# Nanobody mutants against a bacterial arsenate reductase

Target, arsenate reductase: MALTFYWYPKCGTCRKAKKWLDEHEIAYEAVHIVENPPSKAQLKDYYEKSGLEIKKLFNTSGQKYRELGLKDKIPALSEDELLEMLASDGMLIKRPILAGDAFALFGFNEEDYEKNL

Starting nanobody, numbered sequentially along the chain: EVQLVESGGGQVETGGSLRLSCQASGSTVNAPIMAWFRQRPGKEREFVATIFIIIGHITYGSSVKGRFTISRDNAKSTVYLQMNSLKPEDTAVYYCYAYKRGVESWGQGTQVTVSS

Here is the predicted structure of the unmutated complex.
Amino acid sequence: MALTFYWYPKCGTCRKAKKWLDEHEIAYEAVHIVENPPSKAQLKDYYEKSGLEIKKLFNTSGQKYRELGLKDKIPALSEDELLEMLASDGMLIKRPILAGDAFALFGFNEEDYEKNL
Amino acid sequence: EVQLVESGGGQVETGGSLRLSCQASGSTVNAPIMAWFRQRPGKEREFVATIFIIIGHITYGSSVKGRFTISRDNAKSTVYLQMNSLKPEDTAVYYCYAYKRGVESWGQGTQVTVSS
């Protein structure tokens, strides 16, 4: 019953989330989001389980997001195209991701972790 | 140990409606995450709907969004799935699910059959 935790070790938010999970003894498998990004099919599953607008799946503070001009391009692309783009480059994906059978959480909010885990 | 019991399954014609119920008991009472999954003939079990009871968030699989509604009655420890505009593709065994403090619980399933 382990969760899958996608993270980037250099990301402060990811480290806070990992510390929270470890302190609360939550079982998870850690996956490096850049070296082993979730597949397009996995991202579609997580997107649906998250209930988020698809633009929220993007790492908007990242250099790659800004260089590609994604703020202006996202409204013109289909969800399928956006999921394919996210799957192609783990640096584009909002992190961390905590994925279970019935839910997926993007980013780290301590209150959300406390209330749901 | 199974502490989730589904009911409300049955046969219905295309375009019809059914309401599934899931009674939680014991350790699954007030689970912060409850959900419905289904397994269609010859397919893997798939996500249908989740309700995050404490934060009030609700999510749906794309194939059922707009047609199905998940809800809860905390006083009865019951989660419901209202299924409208049913299609033959909705024929499946529907499973109730709960997640609480690292533990997943699954119901035994209830059959829904949608005839053409």

All structures and binding effects described here were computed, and none was measured.

## 1. K100R

K100R, in CDR3, made the nanobody more likely to bind, by the model. Lysine had no consistent contact with the target, whereas arginine grazed the target's C-terminal L117. So faint a contact hardly explained the gain, but the mutant became the incumbent.

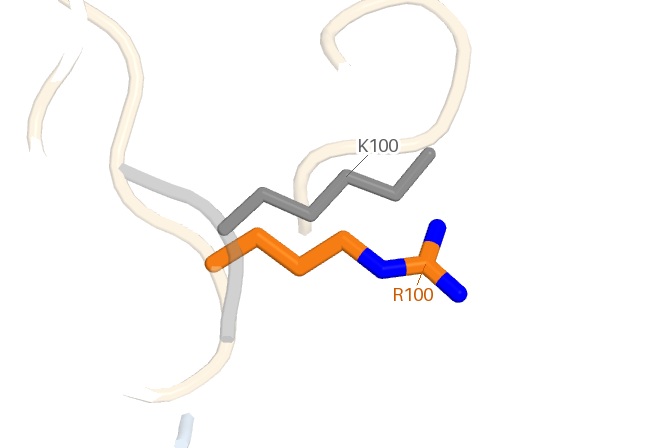
K100R, with no target residue near enough to draw; close-ups show old side chains in gray, new ones in orange and target residues in blue. Only one of the repeated predictions is pictured each time, with dashes for its possible hydrogen bonds; the text goes by what most predictions agree on, which may be fewer bonds.

## 2. T50V

T50V, in CDR2, was expected to hurt. Threonine had hydrogen-bonded to the backbone of target A102; valine, similar in shape but lacking the hydroxyl, only rested against that residue. Elsewhere, binder E104 traded packing against target M1 for hydrogen bonds to the backbones of M1 and D101, and binder W106 met D101. These additions apparently did not make up for the lost bond, and T50 stayed.

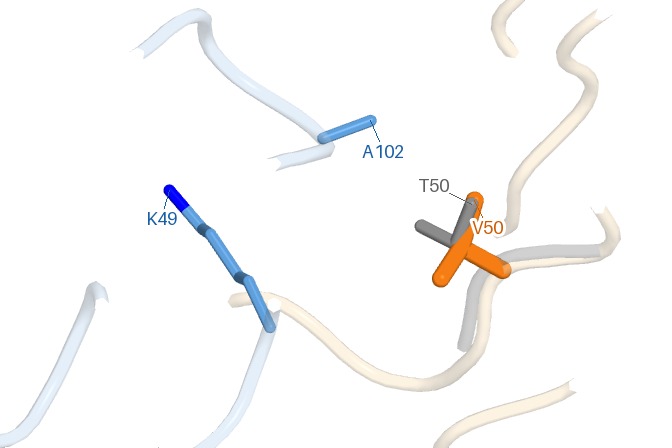
T50V beside target K49 and A102.

## 3. P32G, F52Y and Y97P

The mutant combining P32G in CDR1, F52Y in CDR2 and Y97P in CDR3 was far less likely to bind, by the model, and could not be placed reliably on the target. In the incumbent, P32 had lain against target N116, F52 against F103 and N116, and Y97 against D101 and A102. Glycine may have loosened a loop, or proline distorted the backbone, but no single mutation could be blamed.

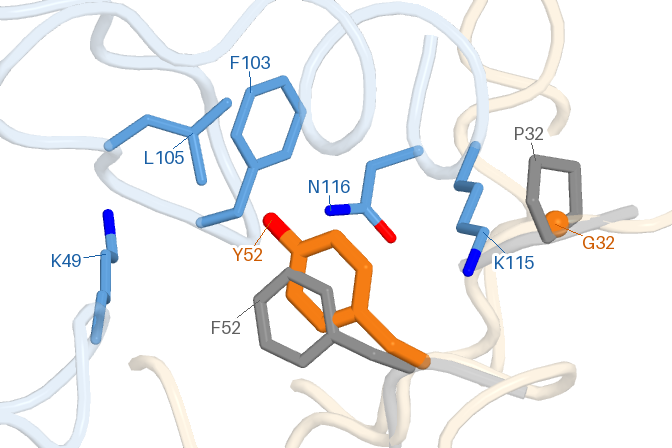
F52Y and P32G, overlaid on the incumbent's pose, near target F103, L105 and N116.

## 4. I33F and R101N

Pairing I33F in CDR1 with R101N in CDR3 was expected to hurt badly, and the binding mode became uncertain. I33 had nestled against target F103 and N116. R101 had touched target L117 and shared a backbone-to-backbone hydrogen bond with it. Phenylalanine may have crowded the first site, or the shorter asparagine covered too little of the second.

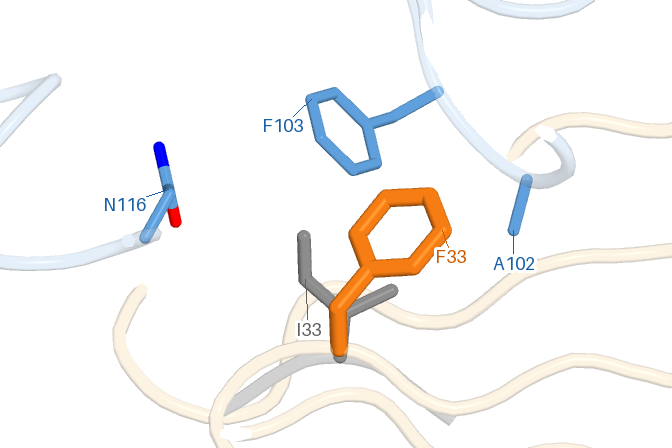
I33F, overlaid on the incumbent's pose, with target A102, F103 and N116.

## 5. P32L, I54P and R101Y

With P32L, I54P and R101Y, predicted binding became far less likely, and no dependable complex emerged. The original residues had met three consecutive target positions: I54 of CDR2 at K115, P32 at N116 and R101 at L117. Removing one proline and adding another could have reshaped two loops facing this helix end, although the tyrosine might also have been responsible.

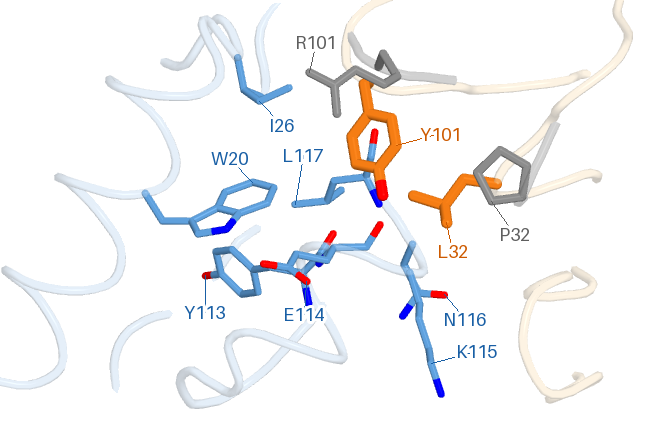
R101Y and P32L, overlaid on the incumbent's pose, around target I26, N116 and L117.

## 6. I33F and T50Y

I33F together with T50Y was expected to do great harm, leaving the nanobody's position unresolved. Aromatic rings replaced the isoleucine adjoining target F103 and N116 and the threonine bonded to the A102 backbone. Crowding was a plausible cause. I33F had now appeared in two poor mutants, but never alone.

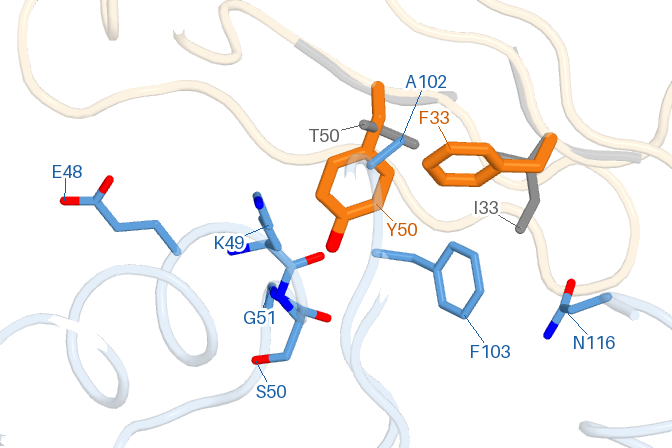
I33F and T50Y, overlaid on the incumbent's pose, near target A102, F103 and N116.

## 7. A35V

By the model, A35V in CDR1 left the nanobody much less likely to bind. Alanine had only brushed target A102, yet with valine no convincing placement was found. This single mutation suggested that there was little room for a branched side chain, either against the target or within the nanobody itself.

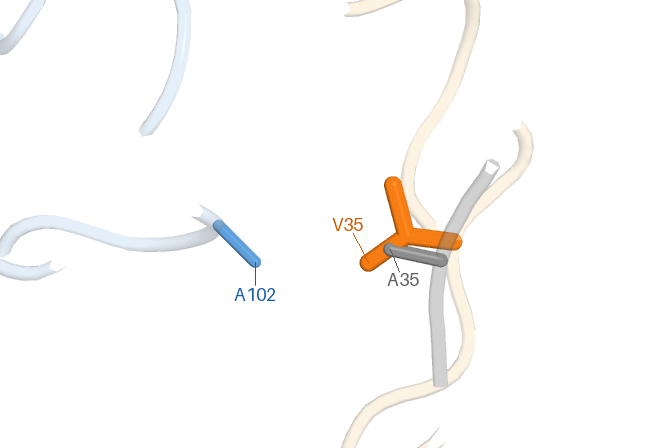
A35V beside target A102.

## 8. I54W, Y99V and R101F

The combination of I54W, Y99V and R101F was expected to hurt severely and gave no trustworthy complex. I54 had contacted target K115, and R101 had contacted L117. Y99, in CDR3, had spanned target L3, F103 and L117, a hydrophobic patch that valine would probably cover poorly. The two new aromatic residues could also have contributed.

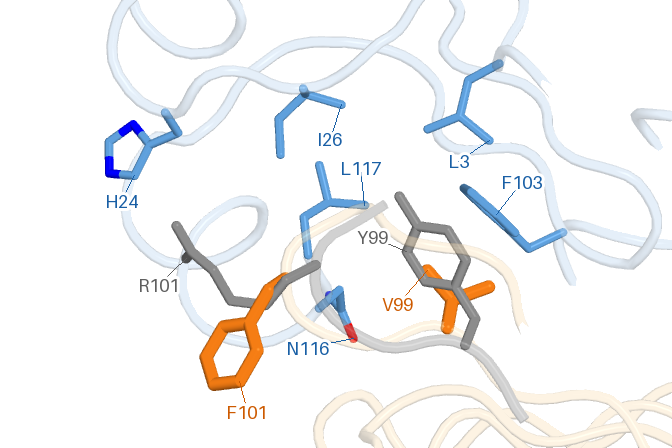
Y99V and R101F among target L3, I26, F103 and L117.

## 9. T50S and I55L

Two conservative CDR2 mutations, T50S and I55L, made binding far less likely, by the model, with no clear placement on the target. Serine retained a hydroxyl like the one T50 had offered to the target's A102 backbone, and I55 had only skimmed target K115 and N116. The contacts did not explain so large a loss.

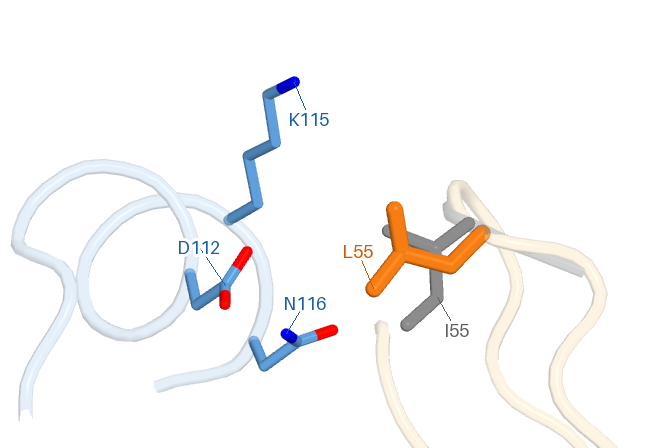
I55L near target D112, K115 and N116.

## 10. Y99K

Y99K alone was expected to hurt greatly, and the model could not settle on a complex. Tyrosine had laid its ring against target L3, F103 and L117. A flexible, charged lysine was presumably a poor partner for these nonpolar side chains. The K100R mutant remained the incumbent.

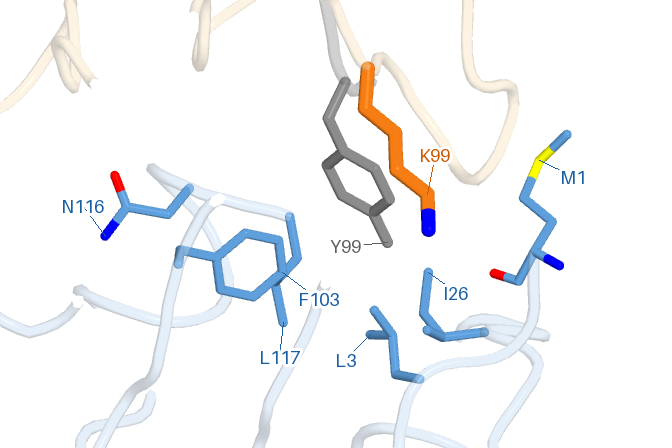
Y99K, overlaid on the incumbent's pose, with target L3, F103 and L117.

## 11. T59S

T59S, in CDR2, was expected to make little difference. Serine preserved the hydrogen bond to the backbone of target K49 and the packing against that residue, but lost contact with G51; binder F52 meanwhile reached target L105. The methyl group thus seemed dispensable. With no advantage to the mutant, T59 was retained.

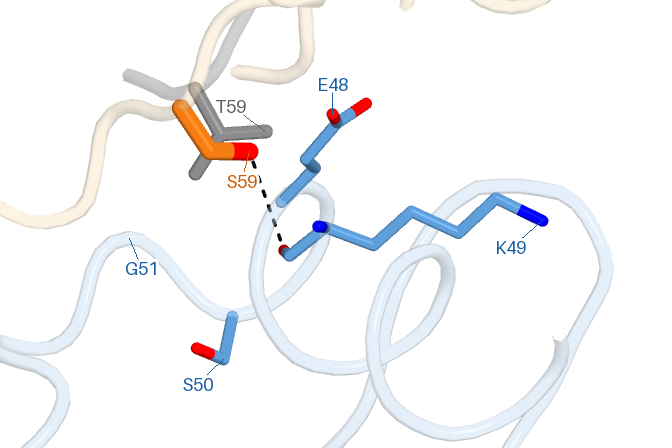
T59S beside target K49, S50 and G51.

## 12. Y99F

Y99F was expected to help. Phenylalanine kept the contacts with target L3, F103 and L117, while binder E104 shifted its packing from target M1 to A2. Taken with Y99K, this suggested that the patch preferred a nonpolar ring and had no use for tyrosine's hydroxyl. The mutant became the incumbent.

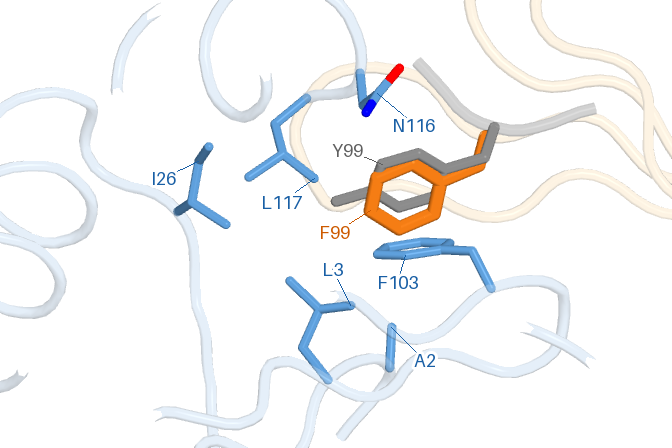
Y99F with target L3, F103 and L117.

## 13. R101L

The model rated R101L more likely to bind. In the incumbent, R101 had held target L117 only through their backbone hydrogen bond; leucine kept that bond and added side-chain packing. Binder P32 also reached L117 as F99 lost it, and binder H57 bonded to the target's S50 backbone and met G51. A nonpolar residue plausibly suited L117, though the earlier combinations with aromatics here gave no support to greater bulk. R101L was carried forward.

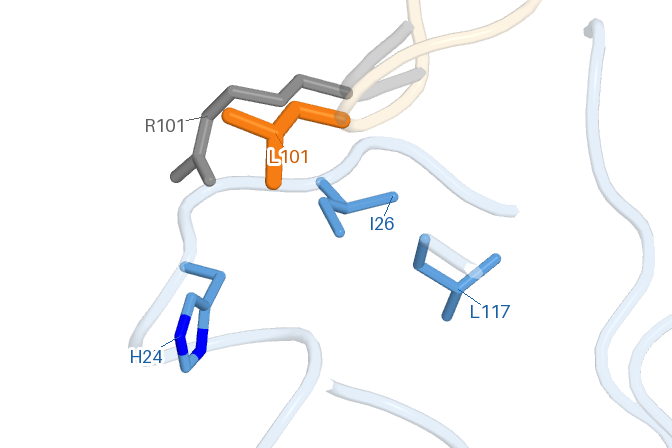
R101L near target H24, I26 and L117.

## 14. T50I, L101Y and E104H

Introducing T50I, L101Y and E104H was expected to hurt heavily, and the predicted placement became unreliable. Isoleucine removed the hydroxyl that had bonded to target A102, echoing T50V, and tyrosine displaced the leucine adjoining target L117. E104, in CDR3, had touched target A2 and lain near the similarly charged D101. Any relief of that repulsion by histidine could not be judged in this combination.

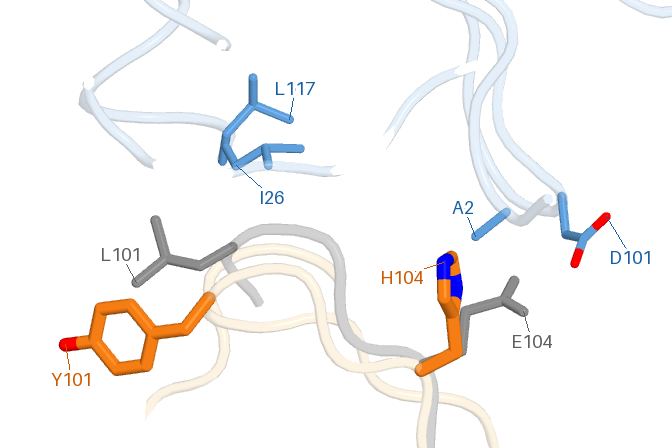
E104H and L101Y, overlaid on the incumbent's pose, with target A2, I26, D101 and L117.

## 15. P32K, H57Y and E104D

The mutant carrying P32K, H57Y and E104D was more likely to bind, by the model. K32 kept proline's contacts with target N116 and L117 and added a hydrogen bond to the E114 backbone, where a helix end could welcome a positive charge. Y57, in CDR2, bonded to the backbones of target S50 and G51, whereas histidine had bonded only to S50. D104 lost contact with target A2 and remained near D101. The new bonds offered a reasonable explanation, but no mutation was isolated, and all three entered the incumbent.

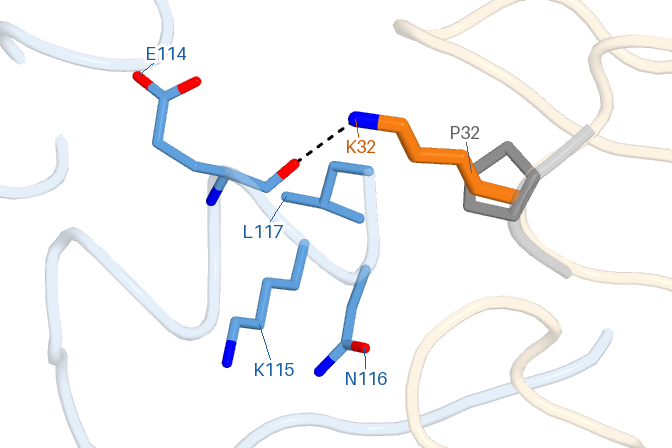
P32K beside target E114, N116 and L117.

## 16. I55T and I58T

I55T and I58T, both in CDR2, were together expected to help. I55 had leaned on target K115, whereas threonine only brushed K115 and N116. Neither residue at position 58 made lasting target contact. Polar side chains may have better suited these peripheral sites, but the contacts did not account for the gain. Both mutations were kept.

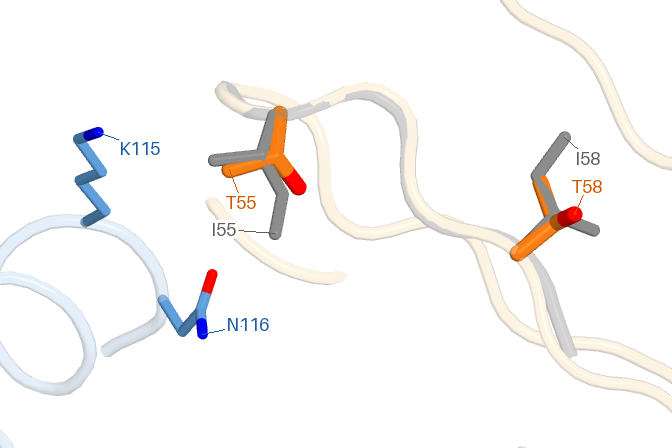
I55T and I58T with target K115 and N116.

## The best design and the target's preferences

The best design carried P32K, I55T, H57Y, I58T, Y99F, K100R, R101L and E104D. By the model, it was far more likely to bind than the starting nanobody, and its interface was predicted with confidence.

Final sequence: EVQLVESGGGQVETGGSLRLSCQASGSTVNAKIMAWFRQRPGKEREFVATIFIITGYTTYGSSVKGRFTISRDNAKSTVYLQMNSLKPEDTAVYYCYAFRLGVDSWGQGTQVTVSS

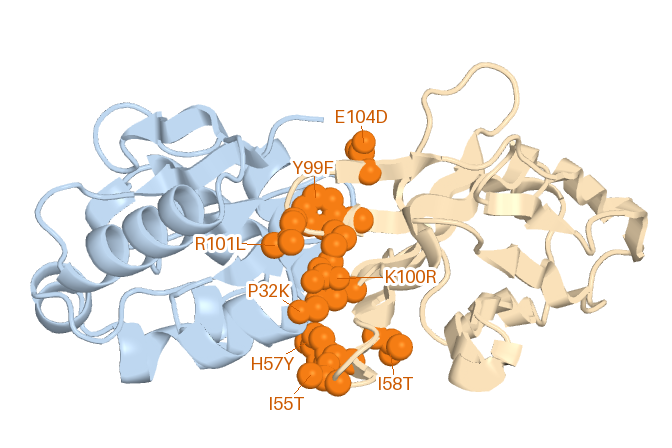
The final complex, with the target pale blue, the binder pale orange and side chains differing from the start as orange spheres.

The predictions favored nonpolar coverage of the target's hydrophobic patch: an aromatic F99 against L3 and F103, and an aliphatic L101 against I26 and L117, with a backbone hydrogen bond to the latter. Binder I33 and F52 also contacted F103, and I54 met K115, while F37 and Y97 covered D101 and A102, although none of these was tested singly.

Around that patch, the favored design placed hydrogen-bonding side chains against the target's backbone: T50 to A102, T59 to K49, Y57 to S50 and G51, and K32 to E114. Serine served about as well at position 59. Binder S62 also bonded to target E48, and arginine was preferred to lysine at position 100 for unclear reasons.

The predictions argued against lysine at binder position 99, valine at 35 and loss of the hydroxyl at 50. New prolines, and aromatic residues at 33, 50, 54 or 101, appeared only in unfavorable combinations, so they warranted caution without being individually ruled out.